The target is the damage-inducible protein DinB from Deinococcales, possibly a single domain of it.

Target sequence: MTNAVESSAQTLPSSTELLAHWEGHRRLTRRTIERFPTDALFTFTPAPPMRPFGTMMLEVLGMVQPTLHGLLHGVWERSLQDFSAVETKEALLAAWDETGSWLQAQWAVLPAQRLADVESVYGMPRQTNVHVVLYLLDNEVHHRAQGFVYLRLLGIEPPAFYER

Starting binder sequence: SDDDERLAELKAEFYALFDEIKARGSATEAEKDELFDLNMEITALAGPDHLDEDLAIEVFAIIFFDQN

Here is the predicted structure of the unmutated complex.
């Protein structure tokens, strides 16, 4: 009990808790993708200039690799992953799951100190590196909320917002 | 100096591209790559604080995200 006050895991949230939180959001986002009709996921938009929900999900997905690369190696570059072949719900769900497994594997070897290190990540103001993970989460939640509205416009009930 | 002249040229290109993207409300992947590369080159010459904080966040958002 006394070690909790002075342990390296005293940061809140811990590295483990942050990943669990992110994975919970990824599960809800995955369920949101699943609710879309196959023929609407990459085609339906409510109004210009809005993108289809599937396209938004490719953006969300594409930030994972460059963020983990930067955390692990200190090199903050744009992703070289090519998602142009991801054009169906099945392909998007497969890419989502593959990326989730990859994230889990990379996080397992990520030193917790990397989240506490202070850098100018991608030219942003100097902050602890955990903030780039929070930007990814913020963007995922932002677009998932748009997906909930899209589903309602399609006459489909979205997942419960509190599910993880 | 030659570094000062190059920096001024890079900044001119950077802000021209930035203003064009802002006016249009979107960036192509090529424009995102170009904006990223210009920002990195300016950073190498002038340091990471060449943009104020609000602008730096906006550039990051343009390169990696689309609110729509």
């Amino acid at each position: 009990m006394t070690n909790a006050v002075e342990s390296s895991a005293q940061t809140l949230p811990s590295s483990t808790e942050l990943l669990a939180h992110w994975e919970g959001h990824r599960r809800l986002t995955r369920r949101t993708i699943e609710r879309f009709p196959t023929d609407a996921l990459f085609t339906f938009t409510p109004a210009p200039p809005m993108r289809p929900f599937g396209t938004m999900m490719l953006e969300v997905l594409g930030m994972v690799q460059p963020t983990l690369h930067g955390l692990l190696h200190g090199v903050w570059e744009r992703s070289l992953q090519d998602f142009s072949a991801v054009e169906t719900k099945e392909a998007l769900l497969a890419a989502w799951d593959e990326t989730g497994s990859w994230l889990q594997a990379q996080w397992a070897v990520l030193p917790a100190q990397r989240l506490a290190d202070v850098e100018s990540v991608y030219g942003m103001p100097r902050q602890t590196n955990v903030h780039v993970v929070l930007y990814l989460l913020d963007n995922e939640v932002h677009h998932r909320a748009q997906g909930f509205v899209y589903l309602r416009l399609l006459g489909i009930e979205p997942p419960a917002f509190y599910e993880r | 100096s030659d570094d000062d002249e190059r920096l001024a040229e890079l900044k001119a290109e950077f802000y021209a591209l930035f203003d064009e993207i802002k006016a249009r409300g979107s960036a192509t992947e090529a424009e995102k790559d170009e904006l990223f590369d210009l920002n990195m080159e300016i950073t190498a010459l002038a340091g990471p604080d060449h943009l104020d904080e609000d602008l730096a966040i906006e550039v990051f958002a343009i390169i990696f995200f689309d609110q729509n």

All structures and binding outcomes described here are computed predictions rather than measurements.

The first mutant, D33R+F36L+F65I+D66K, is predicted to bind far more weakly than the starting design, which remains the reference. No reliable pose emerges. Binder Asp33, in helix 2, and Asp66, in the C-terminal tail, originally form salt bridges with target Arg78 and Arg51, so reversing their charges plausibly causes repulsion. The mutant also gives up the aromatic packing of binder Phe36 and Phe65.

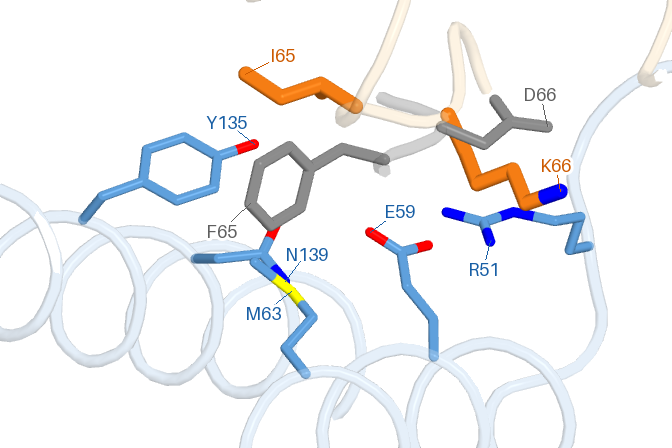
D66K and F65I beside target Arg51, Glu59, Met63 and Asn139, with old side chains gray, new ones orange and target residues blue. Throughout, dashed lines are the polar contacts of just the one model drawn; some don't hold up in repeat predictions, and the text doesn't count them.

F36K+F64L+D66P is predicted to impair binding severely, with no dependable placement. In the reference, binder Phe36 and Phe64, the latter in helix 3, both lie against target Arg78 and Tyr122. Lysine would bring positive charge near that arginine, while proline lacks the amide hydrogen that may serve the backbone hydrogen bonding at position 66.

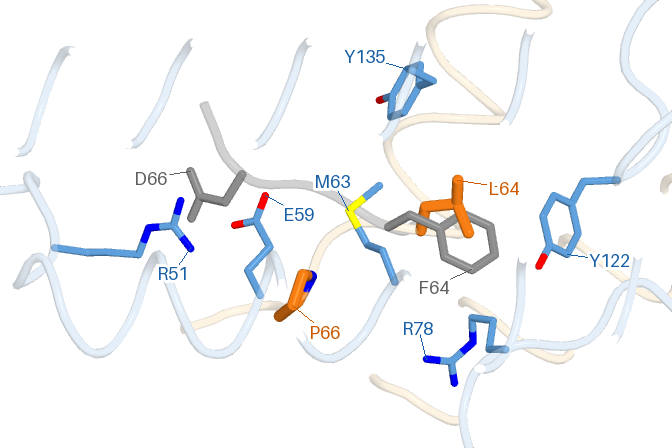
F64L and D66P with target Arg51, Glu59, Met63, Arg78 and Tyr122.

I57Q+F60L+I63V, all in helix 3, comes out far ahead in the prediction and becomes the reference. Binder Ile57 rested on target Pro125, whereas Gln57 hydrogen-bonds to Tyr135. The smaller Leu60 retains contact with target Tyr122, Met124 and Tyr135, and Val63 with Arg78. Binder Asn39 and Met40 now also reach target Tyr122, suggesting that slimmer side chains let helix 2 settle closer, although no mutation can be credited alone.

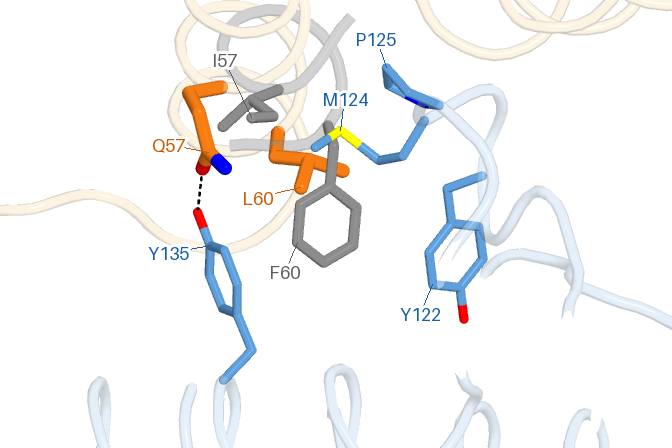
F60L and I57Q with target Tyr122, Met124, Pro125 and Tyr135.

N39D+M40L+A56L+F64Y is predicted to weaken binding greatly. Binder Asn39 hydrogen-bonded to the backbone of target Tyr122 and Met40 packed against that residue, but neither replacement holds a contact, and binder Phe36 loses Tyr122 too. Binder Tyr64 keeps its predecessor's partners and Leu56 adds target Gly123, so the loosening of helix 2 seems the likelier cause.

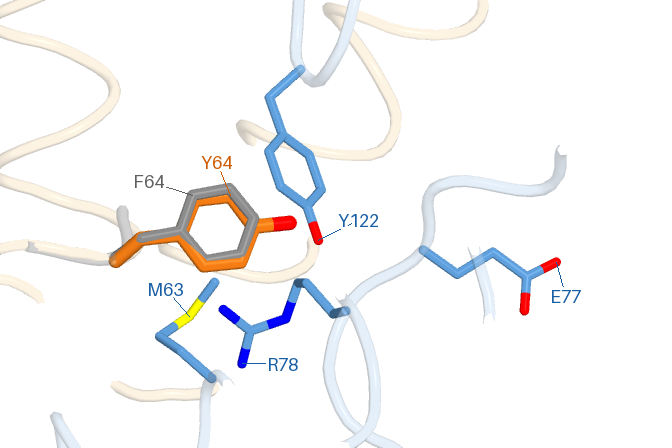
F64Y with target Met63, Glu77, Arg78 and Tyr122.

With D49I+A56Y+Q67N, the binder falls far behind in the prediction and finds no convincing pose. Its loop residue Asp49 only grazed target Pro125. Tyrosine may be too bulky where binder Ala56 met target Met124, and the shorter Asn67 might disturb the tail's backbone bonds to target His142 and Gln146.

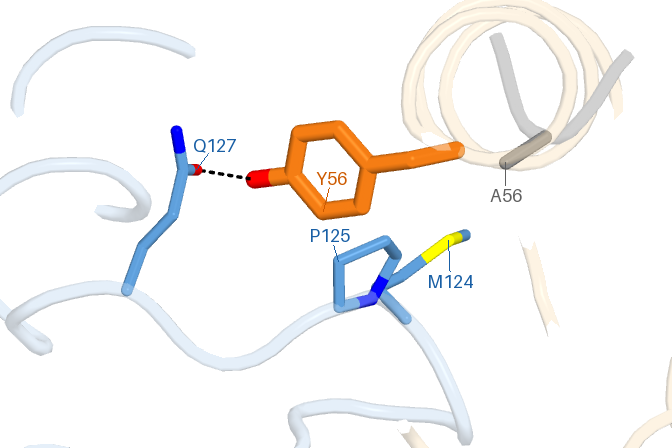
A56Y with target Met124, Pro125 and Gln127.

P48T+Q57W+L60M+F64W is predicted to bind much more weakly. Binder Thr48 abandons the proline's contacts with target Ser120 and Arg126. Trp57 packs against target Met124 and Tyr135 without the hydrogen bond, Met60 retains only Tyr122, and the larger Trp64 gains no partners. The added bulk apparently does not repay these losses.

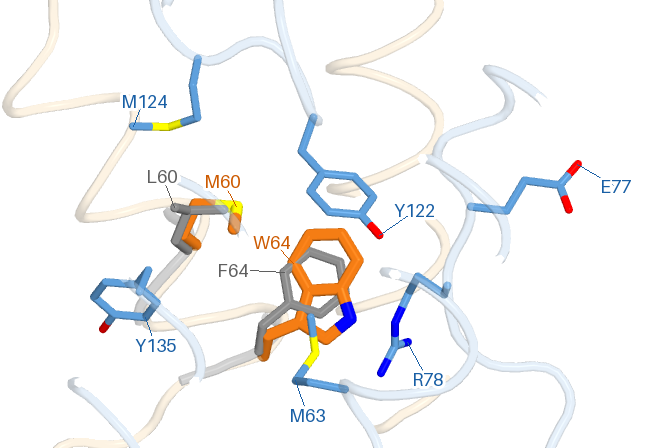
F64W and L60M with target Met63, Arg78, Tyr122, Met124 and Tyr135.

N39H+E41Q+T43V+A56T is predicted to improve binding and is carried forward as the reference. In helix 2, His39 preserves the bond to the backbone of target Tyr122, Gln41 has no lasting contact, and Val43 turns a glancing touch on target Gly123 into packing. In helix 3, Thr56 covers Gly123 as well as Met124. Compact branched side chains may fit well over the glycine, even though binder Leu60 loses target Tyr135.

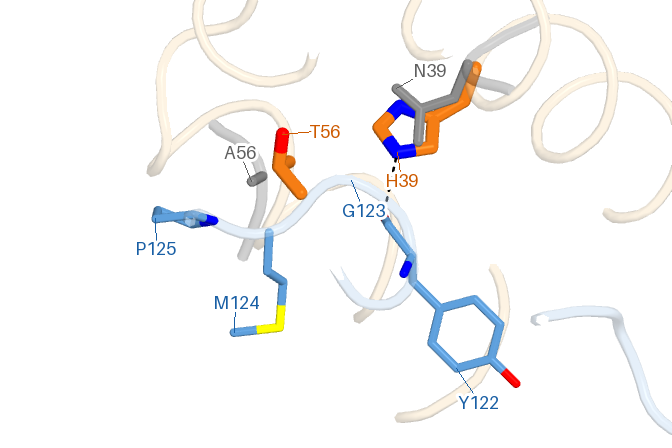
A56T and N39H with target Tyr122, Gly123, Met124 and Pro125.

A large loss of binding is predicted for D33W+V63W+F64T, whose placement is uncertain. All three binder positions previously contacted target Arg78. Removing a countercharge and the Phe64 ring while adding two tryptophans probably spoils the fit around that arginine.

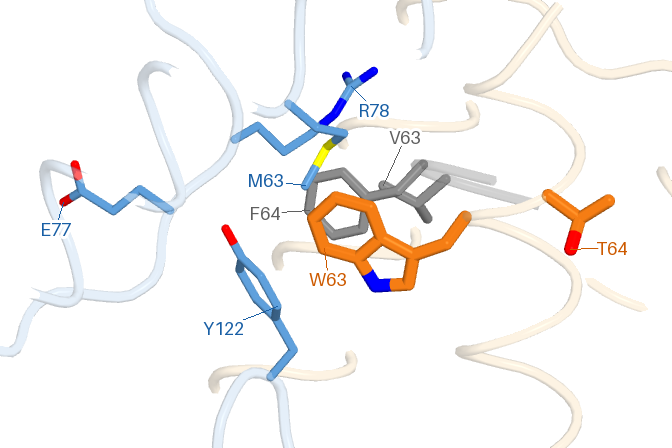
F64T and V63W, laid onto the reference pose, with target Met63, Glu77, Arg78 and Tyr122.

Q57I+L60I+F64E is predicted to impair binding heavily. Binder Glu64 gains a salt bridge with target Arg78 but loses Tyr122. Ile57 cannot hydrogen-bond to target Tyr135, and Ile60 no longer reaches Met124. One new charge pair seems a poor substitute for this packing and polar contact.

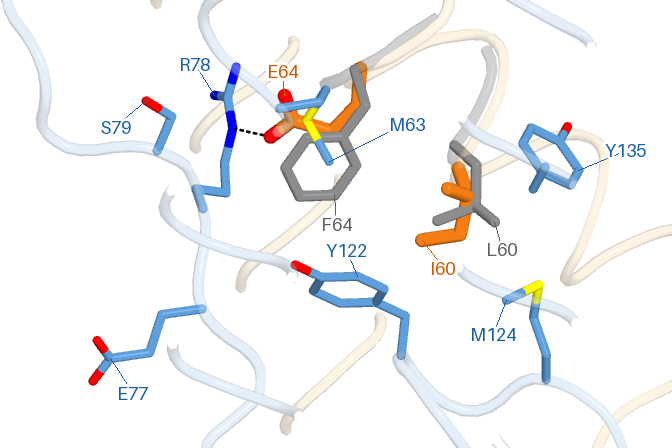
F64E and L60I with target Met63, Arg78, Tyr122 and Met124.

The prediction puts L60H+V63A+D66E far behind. Binder His60 touches target Tyr122, Met124 and Tyr135, but places a polar ring on a largely hydrophobic patch, and binder Gln57 loses its hydrogen bond. Ala63 trades packing on target Arg78 for a backbone bond, while Glu66 keeps its backbone bonds without the salt bridge to target Arg51. Poorer packing along helix 3 may be responsible.

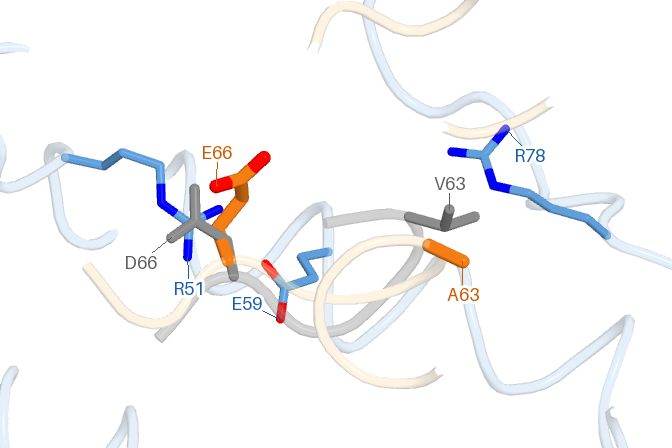
D66E and V63A with target Arg51, Glu59 and Arg78.

For D33N+P48S+F65T, binding is predicted to weaken sharply. Binder Asn33 reduces the salt bridge with target Arg78 to a hydrogen bond, and Ser48 bonds to target Ser120 instead of packing on it. Thr65 keeps target Met63 and Asn139 and adds Glu59, but loses Tyr135 and Leu136, presumably because it cannot fill the ring's space. The bond from binder Gln57 also disappears.

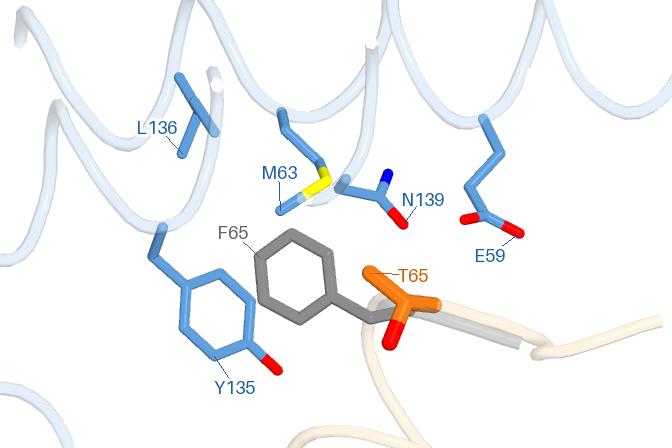
F65T with target Glu59, Met63, Tyr135, Leu136 and Asn139.

D66E+Q67Y+N68A is predicted to bind far more weakly. Binder Glu66 retains the salt bridge with target Arg51 but loses backbone bonds to Arg51 and His143. Tyr67 leaves target His142 and Gln146, and Ala68 keeps only Pro49, giving up Met50 and Arg51. Side-chain identity thus appears to matter even where the tail binds through its backbone.

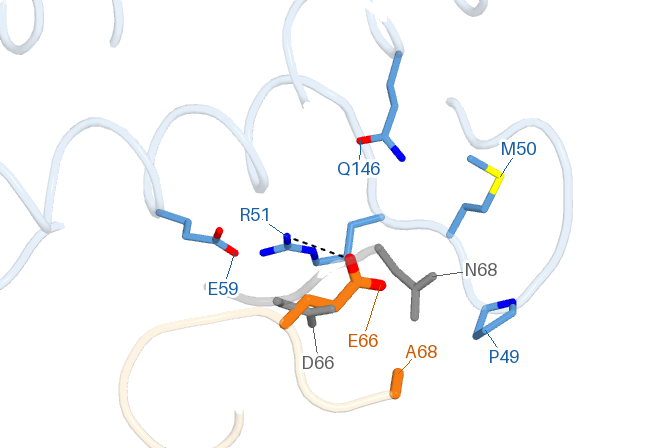
D66E and N68A with target Pro49, Met50, Arg51 and Glu59.

T56A+Q57L+L60M comes out behind in the prediction. Binder Ala56 no longer covers target Gly123, and Leu57 merely brushes Tyr135, to which glutamine was hydrogen-bonded. Met60 keeps leucine's partners, so the other two mutations offer the readier explanation.

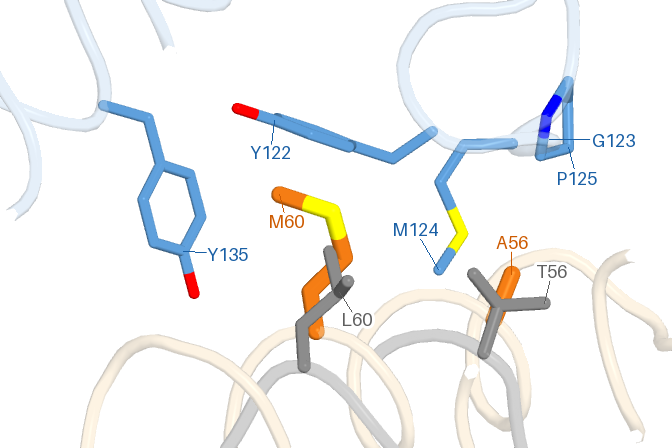
L60M and T56A with target Tyr122, Gly123 and Met124.

V43F+L60D+V63Y+F65A is predicted to weaken binding drastically, and no settled pose is obtained. Large rings replace binder valines that lay against target Gly123 and Arg78, which may cause crowding. Binder Asp60 would put a charge against target Tyr122 and Met124, and Ala65 would vacate the space beside Met63 and Leu136.

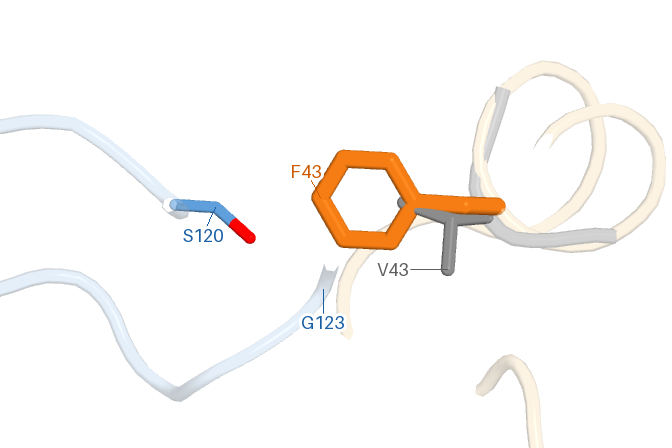
V43F, laid onto the reference pose, with target Ser120 and Gly123.

E29D+D33E+L60I+N68K lands far behind in the prediction. Both helix 2 acids keep their charge yet lose their salt bridges with target Arg78, suggesting that length matters. Binder Ile60 retains its partners, but Lys68 loses target Met50 and the backbone-to-backbone bond with Arg51. The neighbouring binder Gln67 also releases target His142 and Gln146.

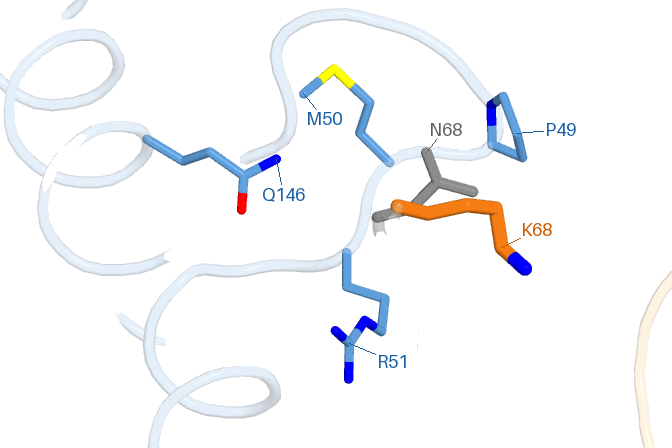
N68K with target Pro49, Met50, Arg51 and Gln146.

Weaker binding is predicted for E29D+E53S+Q57R+L60F. Binder Asp29 again falls short of a salt bridge with target Arg78, and Arg57 lacks the bond to Tyr135. Ser53, in helix 3, still packs on target Pro125, and Phe60 regains Tyr135, but binder His39 loses its bond to Tyr122. The missing polar contacts plausibly outweigh the extra packing.

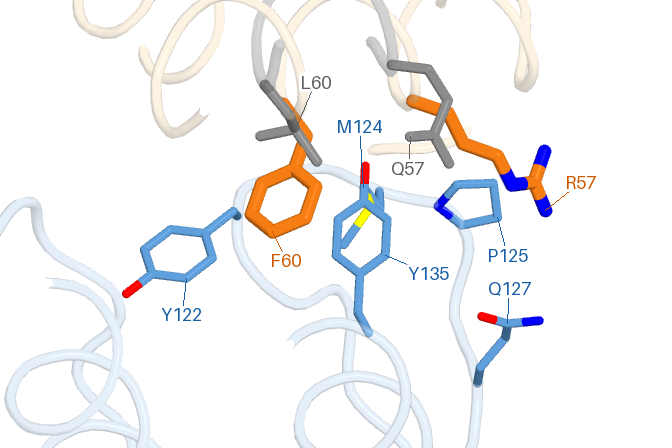
L60F and Q57R with target Tyr122, Met124, Pro125 and Tyr135.

F36H+H39Q+P48K+N68L is predicted to bind much more weakly, without a credible pose. The mutations disturb binder Phe36 and His39 at target Tyr122, Pro48 at Ser120 and Gly123, and Asn68 at Pro49, Met50 and Arg51. With so many sites altered, the contacts cannot identify a cause.

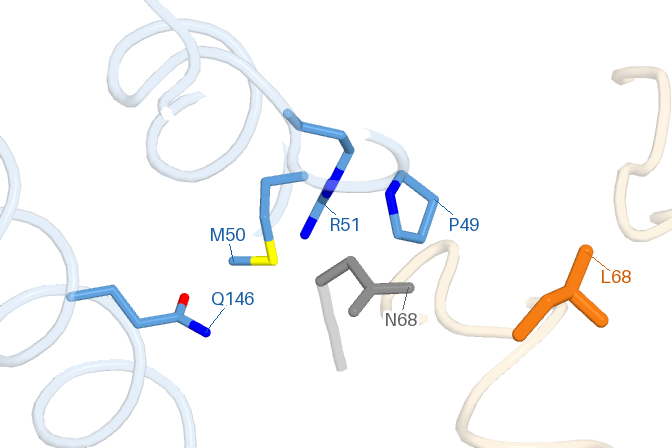
N68L, laid onto the reference pose, with target Pro49, Met50, Arg51 and Gln146.

K11E+F36Y+D66N is predicted to strengthen binding and becomes the reference. Binder Tyr36 keeps the ring's packing and adds target Trp76, hydrogen-bonding to its backbone, presumably through the new hydroxyl. Asn66 preserves the backbone bonds to target Arg51, Glu59 and His143 without the salt bridge, and Glu11, in helix 1, lies off the interface. Binder Glu29 gains a backbone bond to target Arg78, although Lys32 brings a like charge near it and His39 loses its bond. Tyr36 is a plausible, unproven source of the gain.

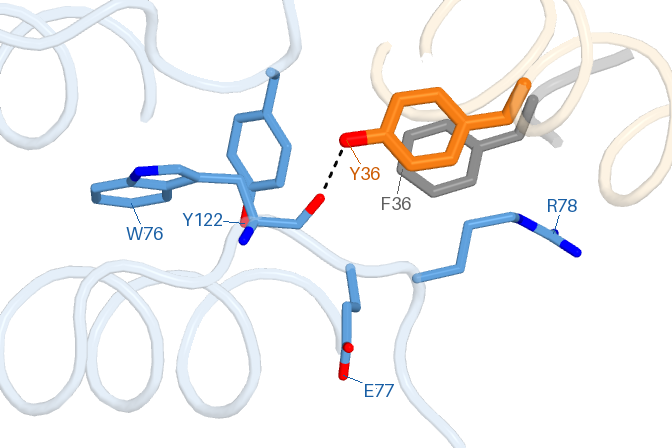
F36Y with target Trp76, Glu77, Arg78 and Tyr122.

Y36F+Q57E+V63I+N66S is predicted to impair binding, so the reference stands. Binder Phe36 gives up target Trp76, and Ser66 loses Arg51. Glu57 still bonds to target Tyr135, Ile63 still packs on Arg78, and binder His39 recovers its bond. The result is consistent with a useful hydroxyl at position 36, but does not isolate it.

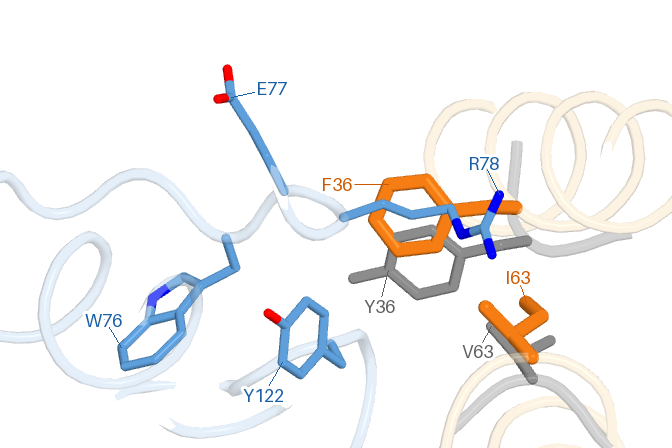
Y36F and V63I with target Trp76, Glu77, Arg78 and Tyr122.

The best design carries K11E+F36Y+N39H+E41Q+T43V+A56T+I57Q+F60L+I63V+D66N and is predicted to bind far more tightly than the starting binder, with a confidently modelled interface.

Final binder sequence: SDDDERLAELEAEFYALFDEIKARGSATEAEKDELYDLHMQIVALAGPDHLDEDLTQEVLAIVFFNQN

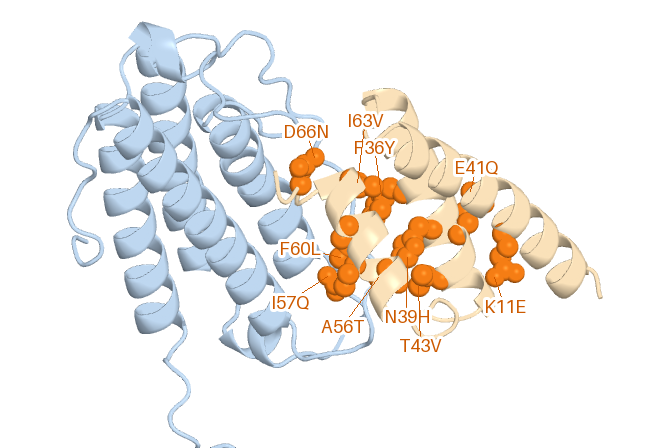
The final complex, with the target pale blue, the binder pale orange and side chains that differ from the start as orange spheres.

The predictions favor a binder that surrounds target Arg78 with Glu29, Asp33, a compact Val63 and the rings of Tyr36 and Phe64, with Tyr36 also bonding to target Trp76. Against the target loop from Ser120 to Pro125, they favor moderately sized binder side chains, namely Met40, Val43, Pro48, Thr56 and Leu60, alongside Gln57 as a hydrogen-bond partner for target Tyr135. In the tail, they favor Phe65 against target Met63, Tyr135 and Leu136, followed by Asn66, Gln67 and Asn68, whose backbone engages target Arg51, Glu59, His142, His143 and Gln146.

Because every mutant combines several mutations, the warnings are inferences. The predictions argue against altering the charge or length of the binder's acids at 29 and 33, placing large rings at 43, 56 or 63, putting polar groups at 60, replacing Phe64 or Phe65, and introducing lysine, proline or bulky hydrophobic residues at 66 to 68.